Designing a minibinder for a phBC6A51-type homeodomain protein

This site poses a mixed chemical problem. The target's helices offer greasy side chains scattered among charged ones, while its extended tail offers backbone groups that can hydrogen-bond to a partner strand. A 75-residue binder has to suit both surfaces at once.

The target is a homeodomain phBC6A51-type domain-containing protein: MTRTDRHKKAMIEALNKNLGVITLACKEVGICRQTHYDWYKEDEKYRKAVDDVENIALDFAESMLHRRIKEGDTTAIIFYLKTKGKKRGYIERQELEHSGKDIIIEFKE

The starting binder is: DDDEENEEIVLILDARNGVVALLTNGETIAMVDDKEEAREIIADPRRLTVFLVLALEALDKYQAEQKAKRKAKKQ

Predicted structure:
Amino acid sequence: MTRTDRHKKAMIEALNKNLGVITLACKEVGICRQTHYDWYKEDEKYRKAVDDVENIALDFAESMLHRRIKEGDTTAIIFYLKTKGKKRGYIERQELEHSGKDIIIEFKE
Amino acid sequence: DDDEENEEIVLILDARNGVVALLTNGETIAMVDDKEEAREIIADPRRLTVFLVLALEALDKYQAEQKAKRKAKKQ
Repeated sequence: MTRTDRHKKAMIEALNKNLGVITLACKEVGICRQTHYDWYKEDEKYRKAVDDVENIALDFAESMLHRRIKEGDTTAIIFYLKTKGKKRGYIERQELEHSGKDIIIEFKE
Repeated sequence: DDDEENEEIVLILDARNGVVALLTNGETIAMVDDKEEAREIIADPRRLTVFLVLALEALDKYQAEQKAKRKAKKQ
């Protein structure tokens, strides 16, 4: 196994740990983000593994959010209402303040 | 008895400086400081959901560690 192969394996493991968030996985492994994208573009096996991690992470996050909502987690409930009920991925601060105190979302442009 | 701390997550979604999840006591729970990935997270509700879940799991771990520290000190 080459050094590059060990780094690719470590990156997939770090992506799994970090729910597909590339910046966090790259910091954990010690590679730059560009190296990840070069591998993604050039290596079909690596690309498939990354795509699998991302799909699993997206499905996991949706399931976890719904589970927390069912358990009555106020933060999860407020987040769901603010993201699914009003805007395509954006929440205005005023709506958060009216709905609860467990999560505050600020947009800076 | 779990009312000793009111912990709230603050999400700061800043396309120029990154996305951050903070506790009200100033502790950073999760952060993505890459501009391009931060913009992707801000623009895509599914990715924003992932970031929140990552932050909530980090908060759960932080709270468990604080309870473990209290138990260790009592003994």

All structures and binding changes here are computed from predicted interfaces, not measured. Each design mutates the template, meaning the best binder so far.

Is L54R expected to enhance or reduce affinity? Leu54, on the binder's second helix, rests against target Asn18 and Leu19. It is expected to reduce affinity greatly. No reliable complex emerges, perhaps because a charged side chain is ill suited to this partly greasy spot.

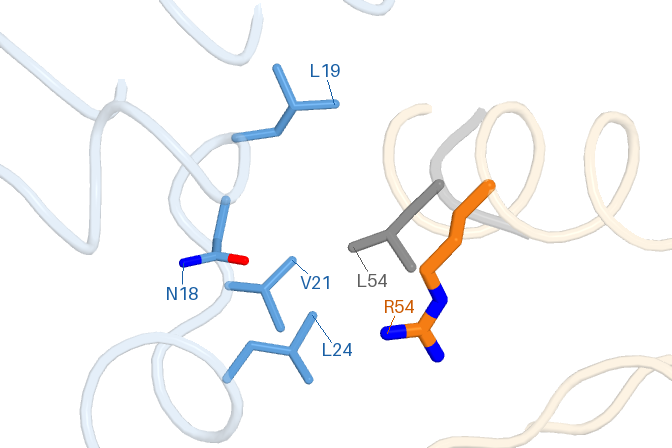
L54R near target Asn18, Leu19, Val21 and Leu24, with the old side chain gray, the new one orange and target residues blue. Here and below, any dashes link polar atoms that lie close in one sampled model; a bond that most other predictions lack is treated as absent in the text.

Should E37S bind worse than the template? Glu37, on the binder's first helix, touches target Val21, Ile22 and Arg33, and hydrogen-bonds to Thr23 and the backbone of Ile22 and Thr23. Yes, it is predicted to bind far worse. Serine keeps only a hydrogen bond to Arg33, and seems too short to reach the backbone.

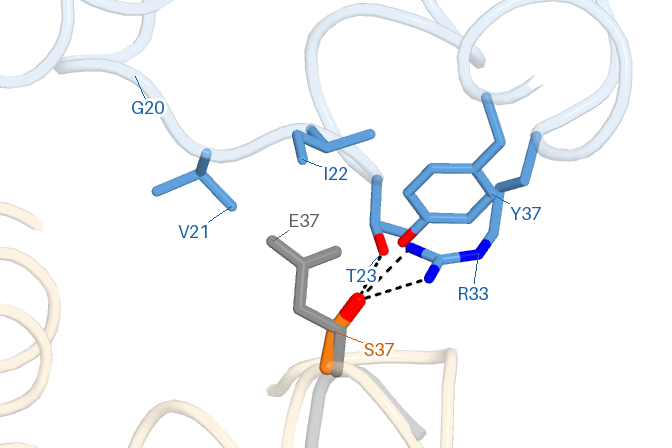
E37S near target Ile22, Thr23 and Arg33.

Is it true that E37N, replacing that same backbone-binding glutamate, binds more poorly? Yes, far more poorly in the prediction, with no dependable binding arrangement. Asparagine can hydrogen-bond, but probably lacks the necessary reach or charge.

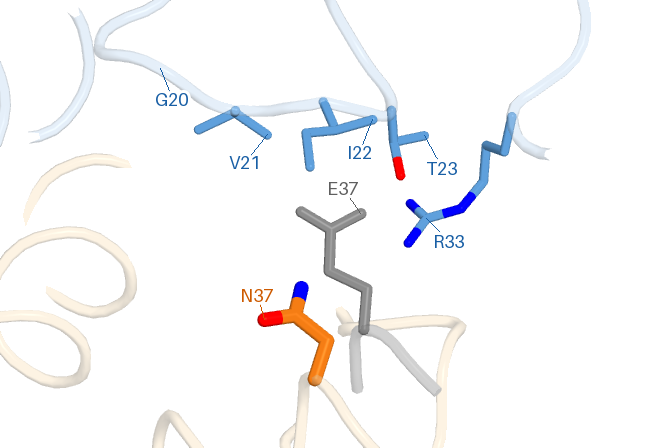
E37N near target Ile22, Thr23 and Arg33.

Should I prioritize L54G, at the leucine touching target Asn18 and Leu19? No, predicted binding falls steeply, and the binder cannot be placed with confidence. Glycine offers no side chain and tends to loosen helices. Together with the arginine result, this suggests a need for nonpolar bulk.

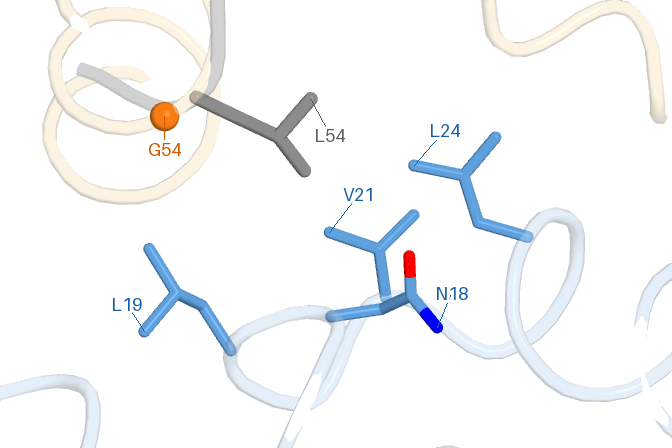
L54G near target Asn18, Leu19 and Val21.

Which way is P45V expected to move affinity? Pro45, early in the binder's second helix, lies against target Gly89. Affinity is expected to drop sharply, and the docking becomes uncertain. That small contact hardly explains it; proline's rigid ring may help set the helix's start.

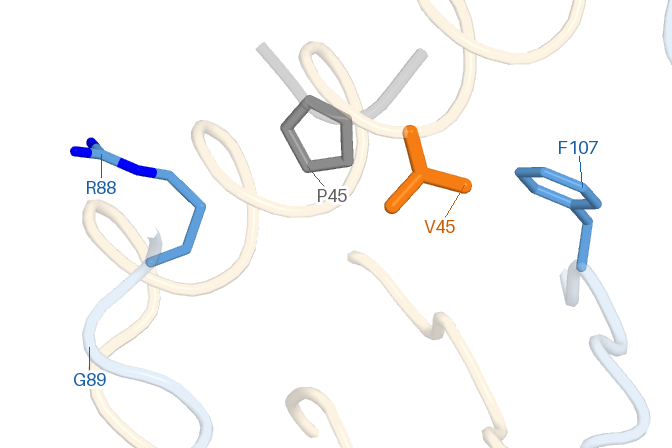
P45V near target Arg88, Gly89 and Phe107.

Would D14H bind worse than the template? Asp14, on the binder's first strand, contacts target Lys108. Yes, it is modelled as worse. Histidine only grazes target Glu106, and binder Ile9 and Leu13 lose backbone hydrogen bonds to the tail. A ring in place of a small acid may disturb the strand pairing.

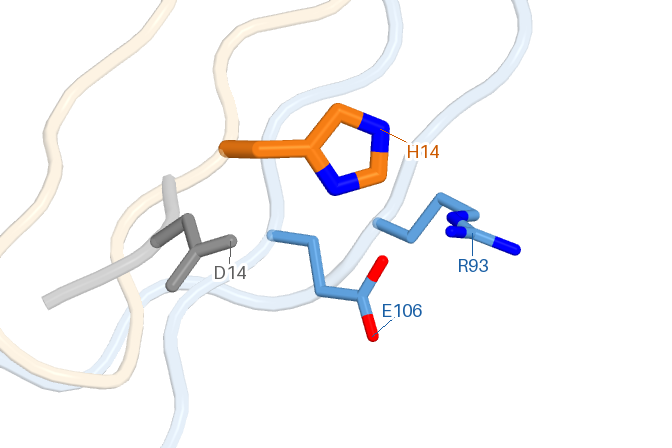
D14H near target Arg93 and Glu106, with the old binder overlaid on the new pose.

Is my colleague right that E37T, at the glutamate bonded to target Ile22 and Thr23, weakens binding? Yes, the predicted loss is large, and no trustworthy complex forms. Like serine, threonine presumably holds its hydroxyl too far from the target backbone.

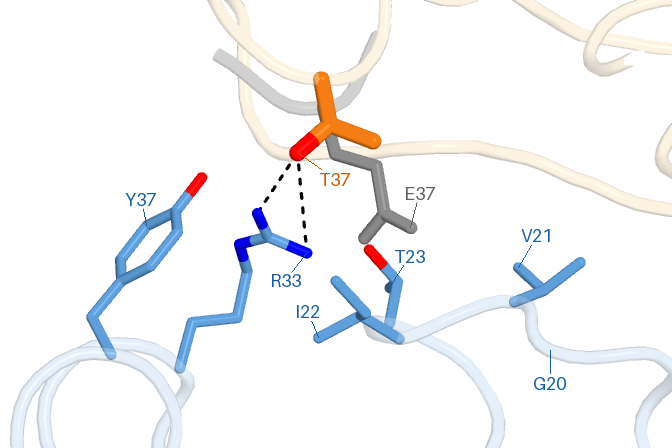
E37T near target Ile22, Thr23 and Arg33.

Does L56E deserve priority? Leu56, on the binder's second helix, leans on target Arg68. No, computed binding falls. Glutamate keeps that contact and adds a salt bridge, while binder Val53 loses target Met64. The ion pair probably cannot repay the cost of putting charge beside a hydrophobic patch.

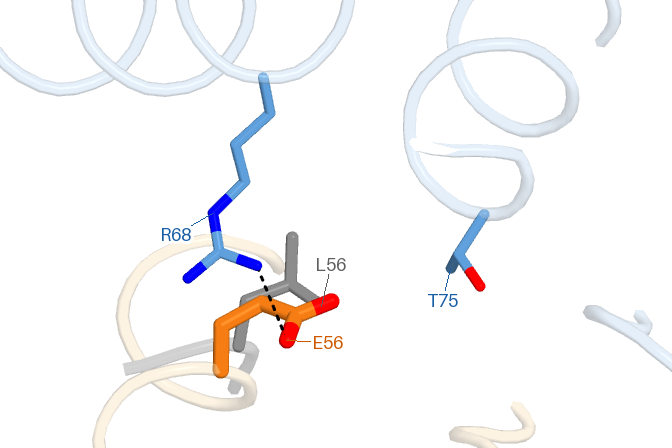
L56E near target Arg68 and Thr75.

Is L13Q expected to raise or lower affinity? Leu13, on the binder's first strand, touches target Ile105 and Phe107 and shares backbone hydrogen bonds with Glu106 and Lys108. It is expected to lower it. Glutamine makes no lasting contact, and its neighbours lose some too. A greasy side chain apparently helps hold the strands together.

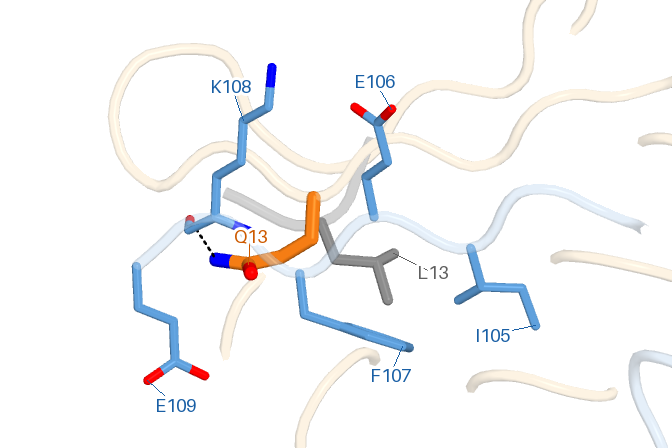
L13Q near target Ile105, Glu106, Phe107 and Lys108.

Should E37D bind worse than the template, whose glutamate reaches the backbone of target Ile22 and Thr23? Yes, far worse by prediction, with no settled placement. Aspartate keeps the charge but is one carbon shorter. Every replacement tried here is shorter, so reach is the likely common explanation.

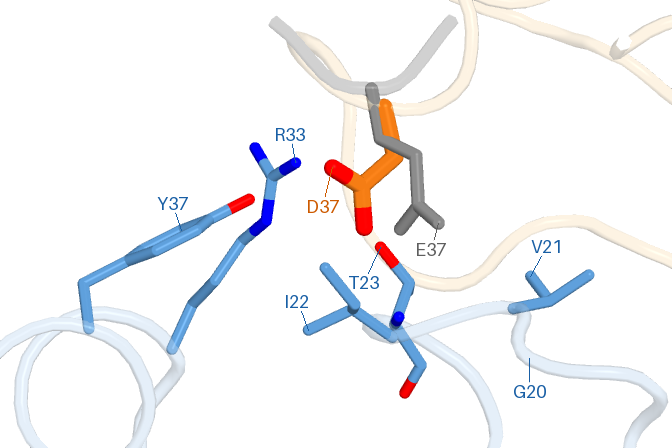
E37D near target Ile22, Thr23 and Arg33, with the variant overlaid on the earlier design's pose.

Is it true that R46A binds more poorly? Arg46, on the binder's second helix, touches target Leu58 and forms a salt bridge with Asp59. No, predicted binding is comparable. Alanine merely brushes Leu58, so the bridge seems dispensable, as water-exposed ion pairs often are. The template keeps arginine.

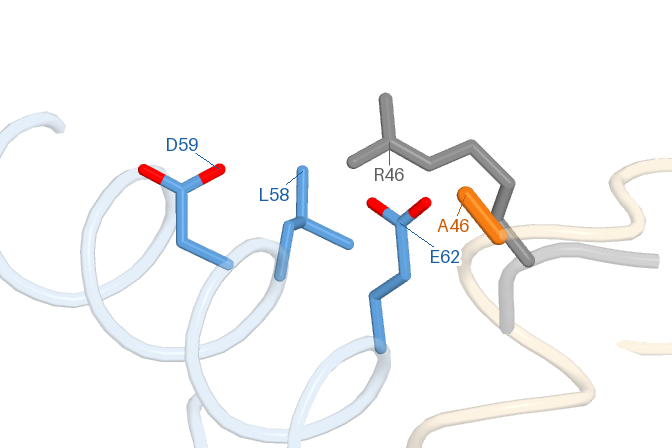
R46A near target Leu58, Asp59 and Glu62.

Should I prioritize Q63R? Gln63, farther along the same helix, has no consistent target partner. Yes, predicted binding rises, and this design becomes the template. Arginine hydrogen-bonds to target Thr75, and binder Ile9 and Leu22 gain contact with target Phe79, though other contacts lapse. These gains may outweigh the nearby like charge of target Lys101.

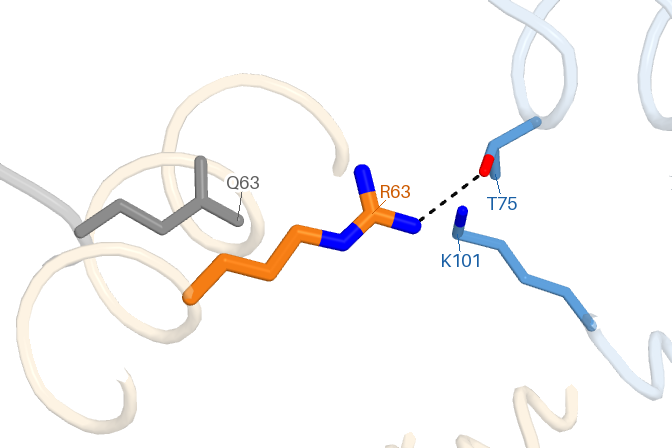
Q63R near target Thr75 and Lys101.

Is I12Y expected to enhance or reduce affinity? Ile12, on the binder's first strand, just skims target Glu106. It is expected to do neither. Tyrosine settles against Glu106, but gains and losses elsewhere appear to cancel. Isoleucine stays.

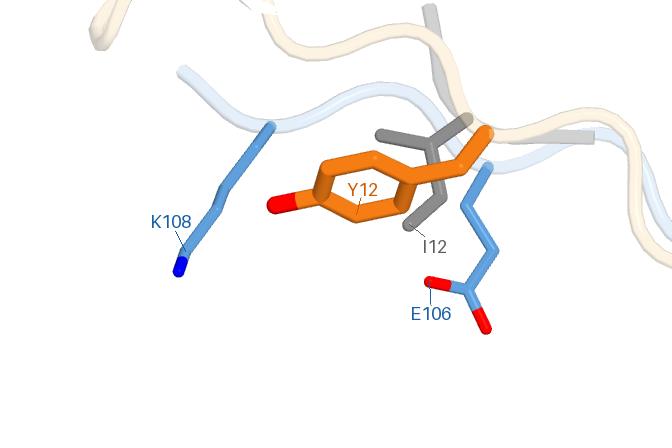
I12Y near target Glu106 and Lys108.

Would I9V bind worse than the template? Binder Ile9 touches target Phe79 and Ile103 and pairs through its backbone with Asp102 and Ile104. No, it is predicted to bind about the same. Valine retains only the Phe79 contact, so that may be the one that counts, although the contacts do not fully explain this tolerance. The template is unchanged.

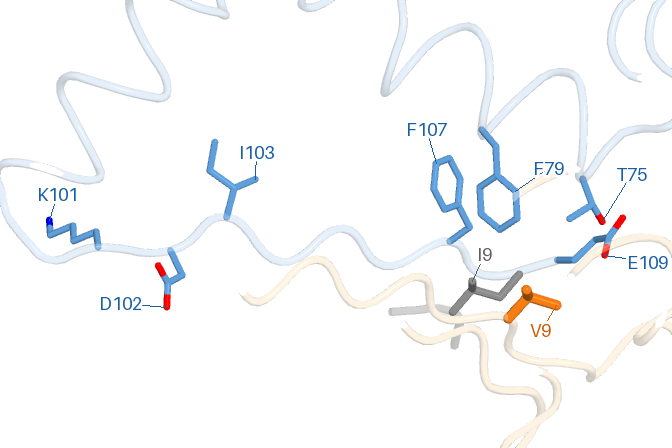
I9V near target Phe79, Asp102 and Ile103.

Is my colleague right that D14F, at the aspartate beside target Lys108, binds more poorly? Yes, according to the prediction. Phenylalanine meets target Ile105 instead, the binder shifts, and its Ile9 loses target Phe79 and a backbone bond to Asp102. As with histidine, a ring replacing the acid seems to unsettle the paired strands.

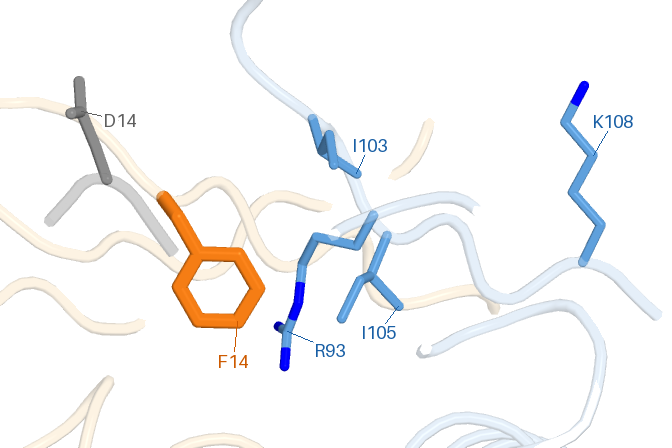
D14F near target Ile103, Ile105 and Lys108.

Does L23V deserve priority? Leu23, on the binder's second strand, makes no regular contact with the target. Yes, computed binding rises, and the mutation joins Q63R in the template. Valine makes none either, although binder Arg46 gains a salt bridge to target Glu62 and binder Leu59 reaches target Thr75. The effect looks indirect, possibly reflecting valine's preference for strands.

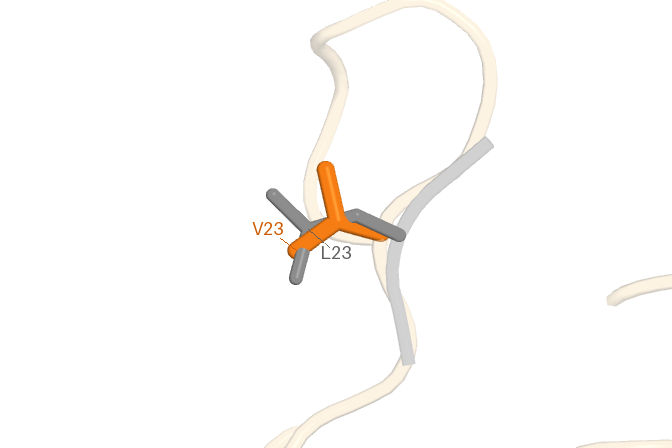
L23V, with no target residue close enough to draw.

Which way is A30I expected to move affinity? Ala30, on the binder's third strand, has no stable target contact. Affinity is expected to rise, and the template takes this mutation too. Isoleucine reaches target Leu24, as does binder Val32 now. The larger side chain probably covers hydrophobic surface that alanine leaves bare.

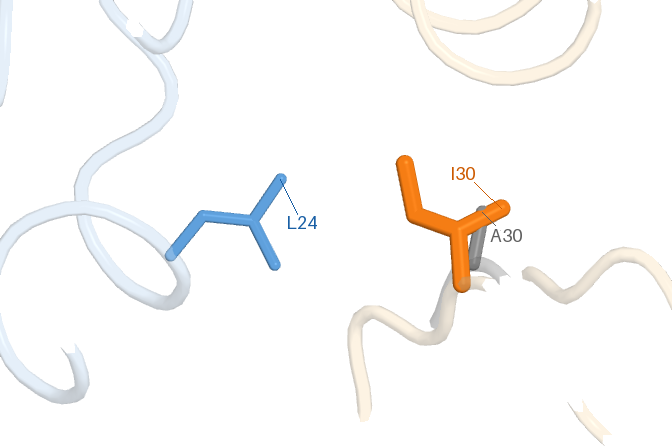
A30I beside target Leu24.

Should E8L bind worse than the template? Glu8, on the binder's first strand, now lies against target Ile104. No, it is modelled as about equal. Leucine keeps Ile104 and adds target Asp102, but this spot may be too exposed to reward a greasier residue. Glutamate stays.

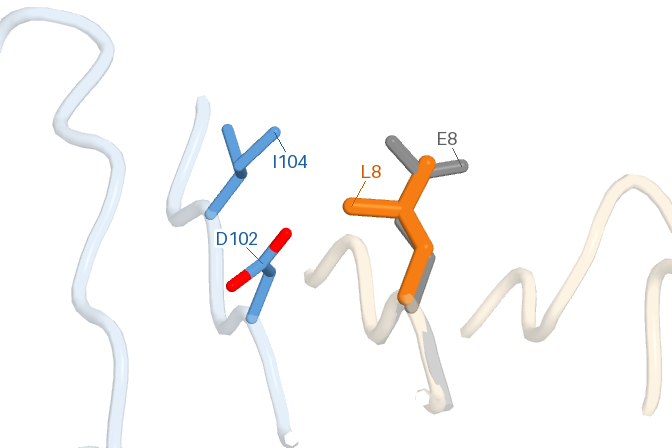
E8L near target Asp102 and Ile104.

Is it true that D60K binds more poorly? Asp60, on the binder's second helix, forms a salt bridge with target Arg68. No, predicted binding is comparable, and the template stands. Lysine finds no lasting partner, but binder Glu57 takes over the bridge, which may compensate.

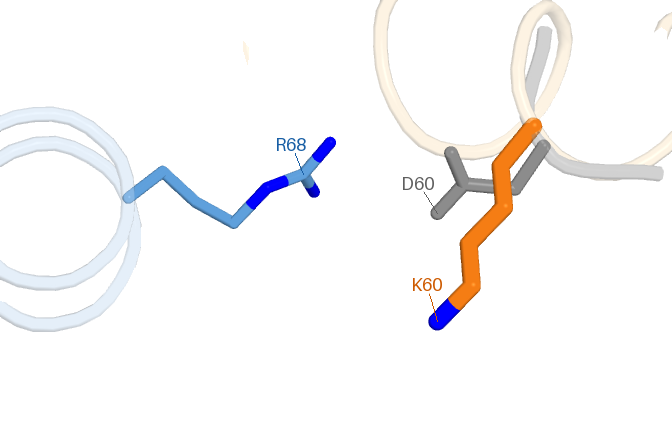
D60K beside target Arg68.

The best design overall is L23V/A30I/Q63R, predicted to bind far better than the start, with a confidently modelled interface: DDDEENEEIVLILDARNGVVALVTNGETIIMVDDKEEAREIIADPRRLTVFLVLALEALDKYRAEQKAKRKAKKQ

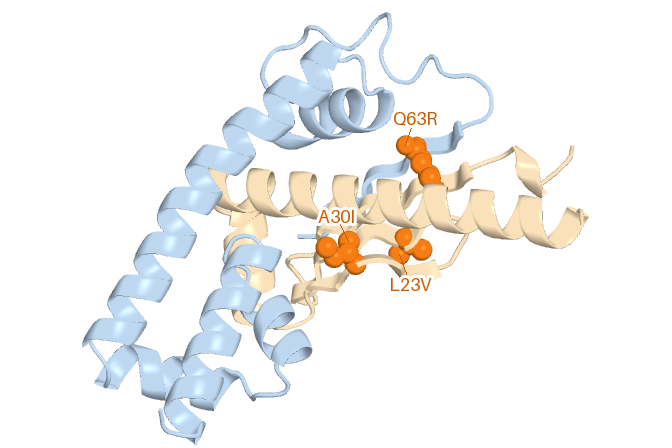
The final complex, with the target pale blue, the binder pale orange and the mutated side chains as orange spheres.

What, then, does this target want? The predictions favor a binder strand paired with the target's tail from Asp102 to Lys108, with greasy Leu13 against target Phe107 and small, acidic Asp14 beside target Lys108. They favor a helix that keeps Pro45 and presents nonpolar Leu54 to target Leu19 and Leu56 to the patch around target Arg68 and Phe79. Binder Glu37 appears to need its full length to hydrogen-bond to target Ile22 and Thr23.

Predicted gains come from positions that start without steady contacts: hydrophobic Ile30 reaching target Leu24, long, polar Arg63 reaching target Thr75, and Val23 apparently acting indirectly. Binder positions 8, 9, 12, 46 and 60 tolerate the mutations tried. The predictions argue against shortening Glu37, replacing Pro45, removing the side chain at 54, placing rings at 14, or making 13, 54 or 56 polar or charged, even when a salt bridge is on offer.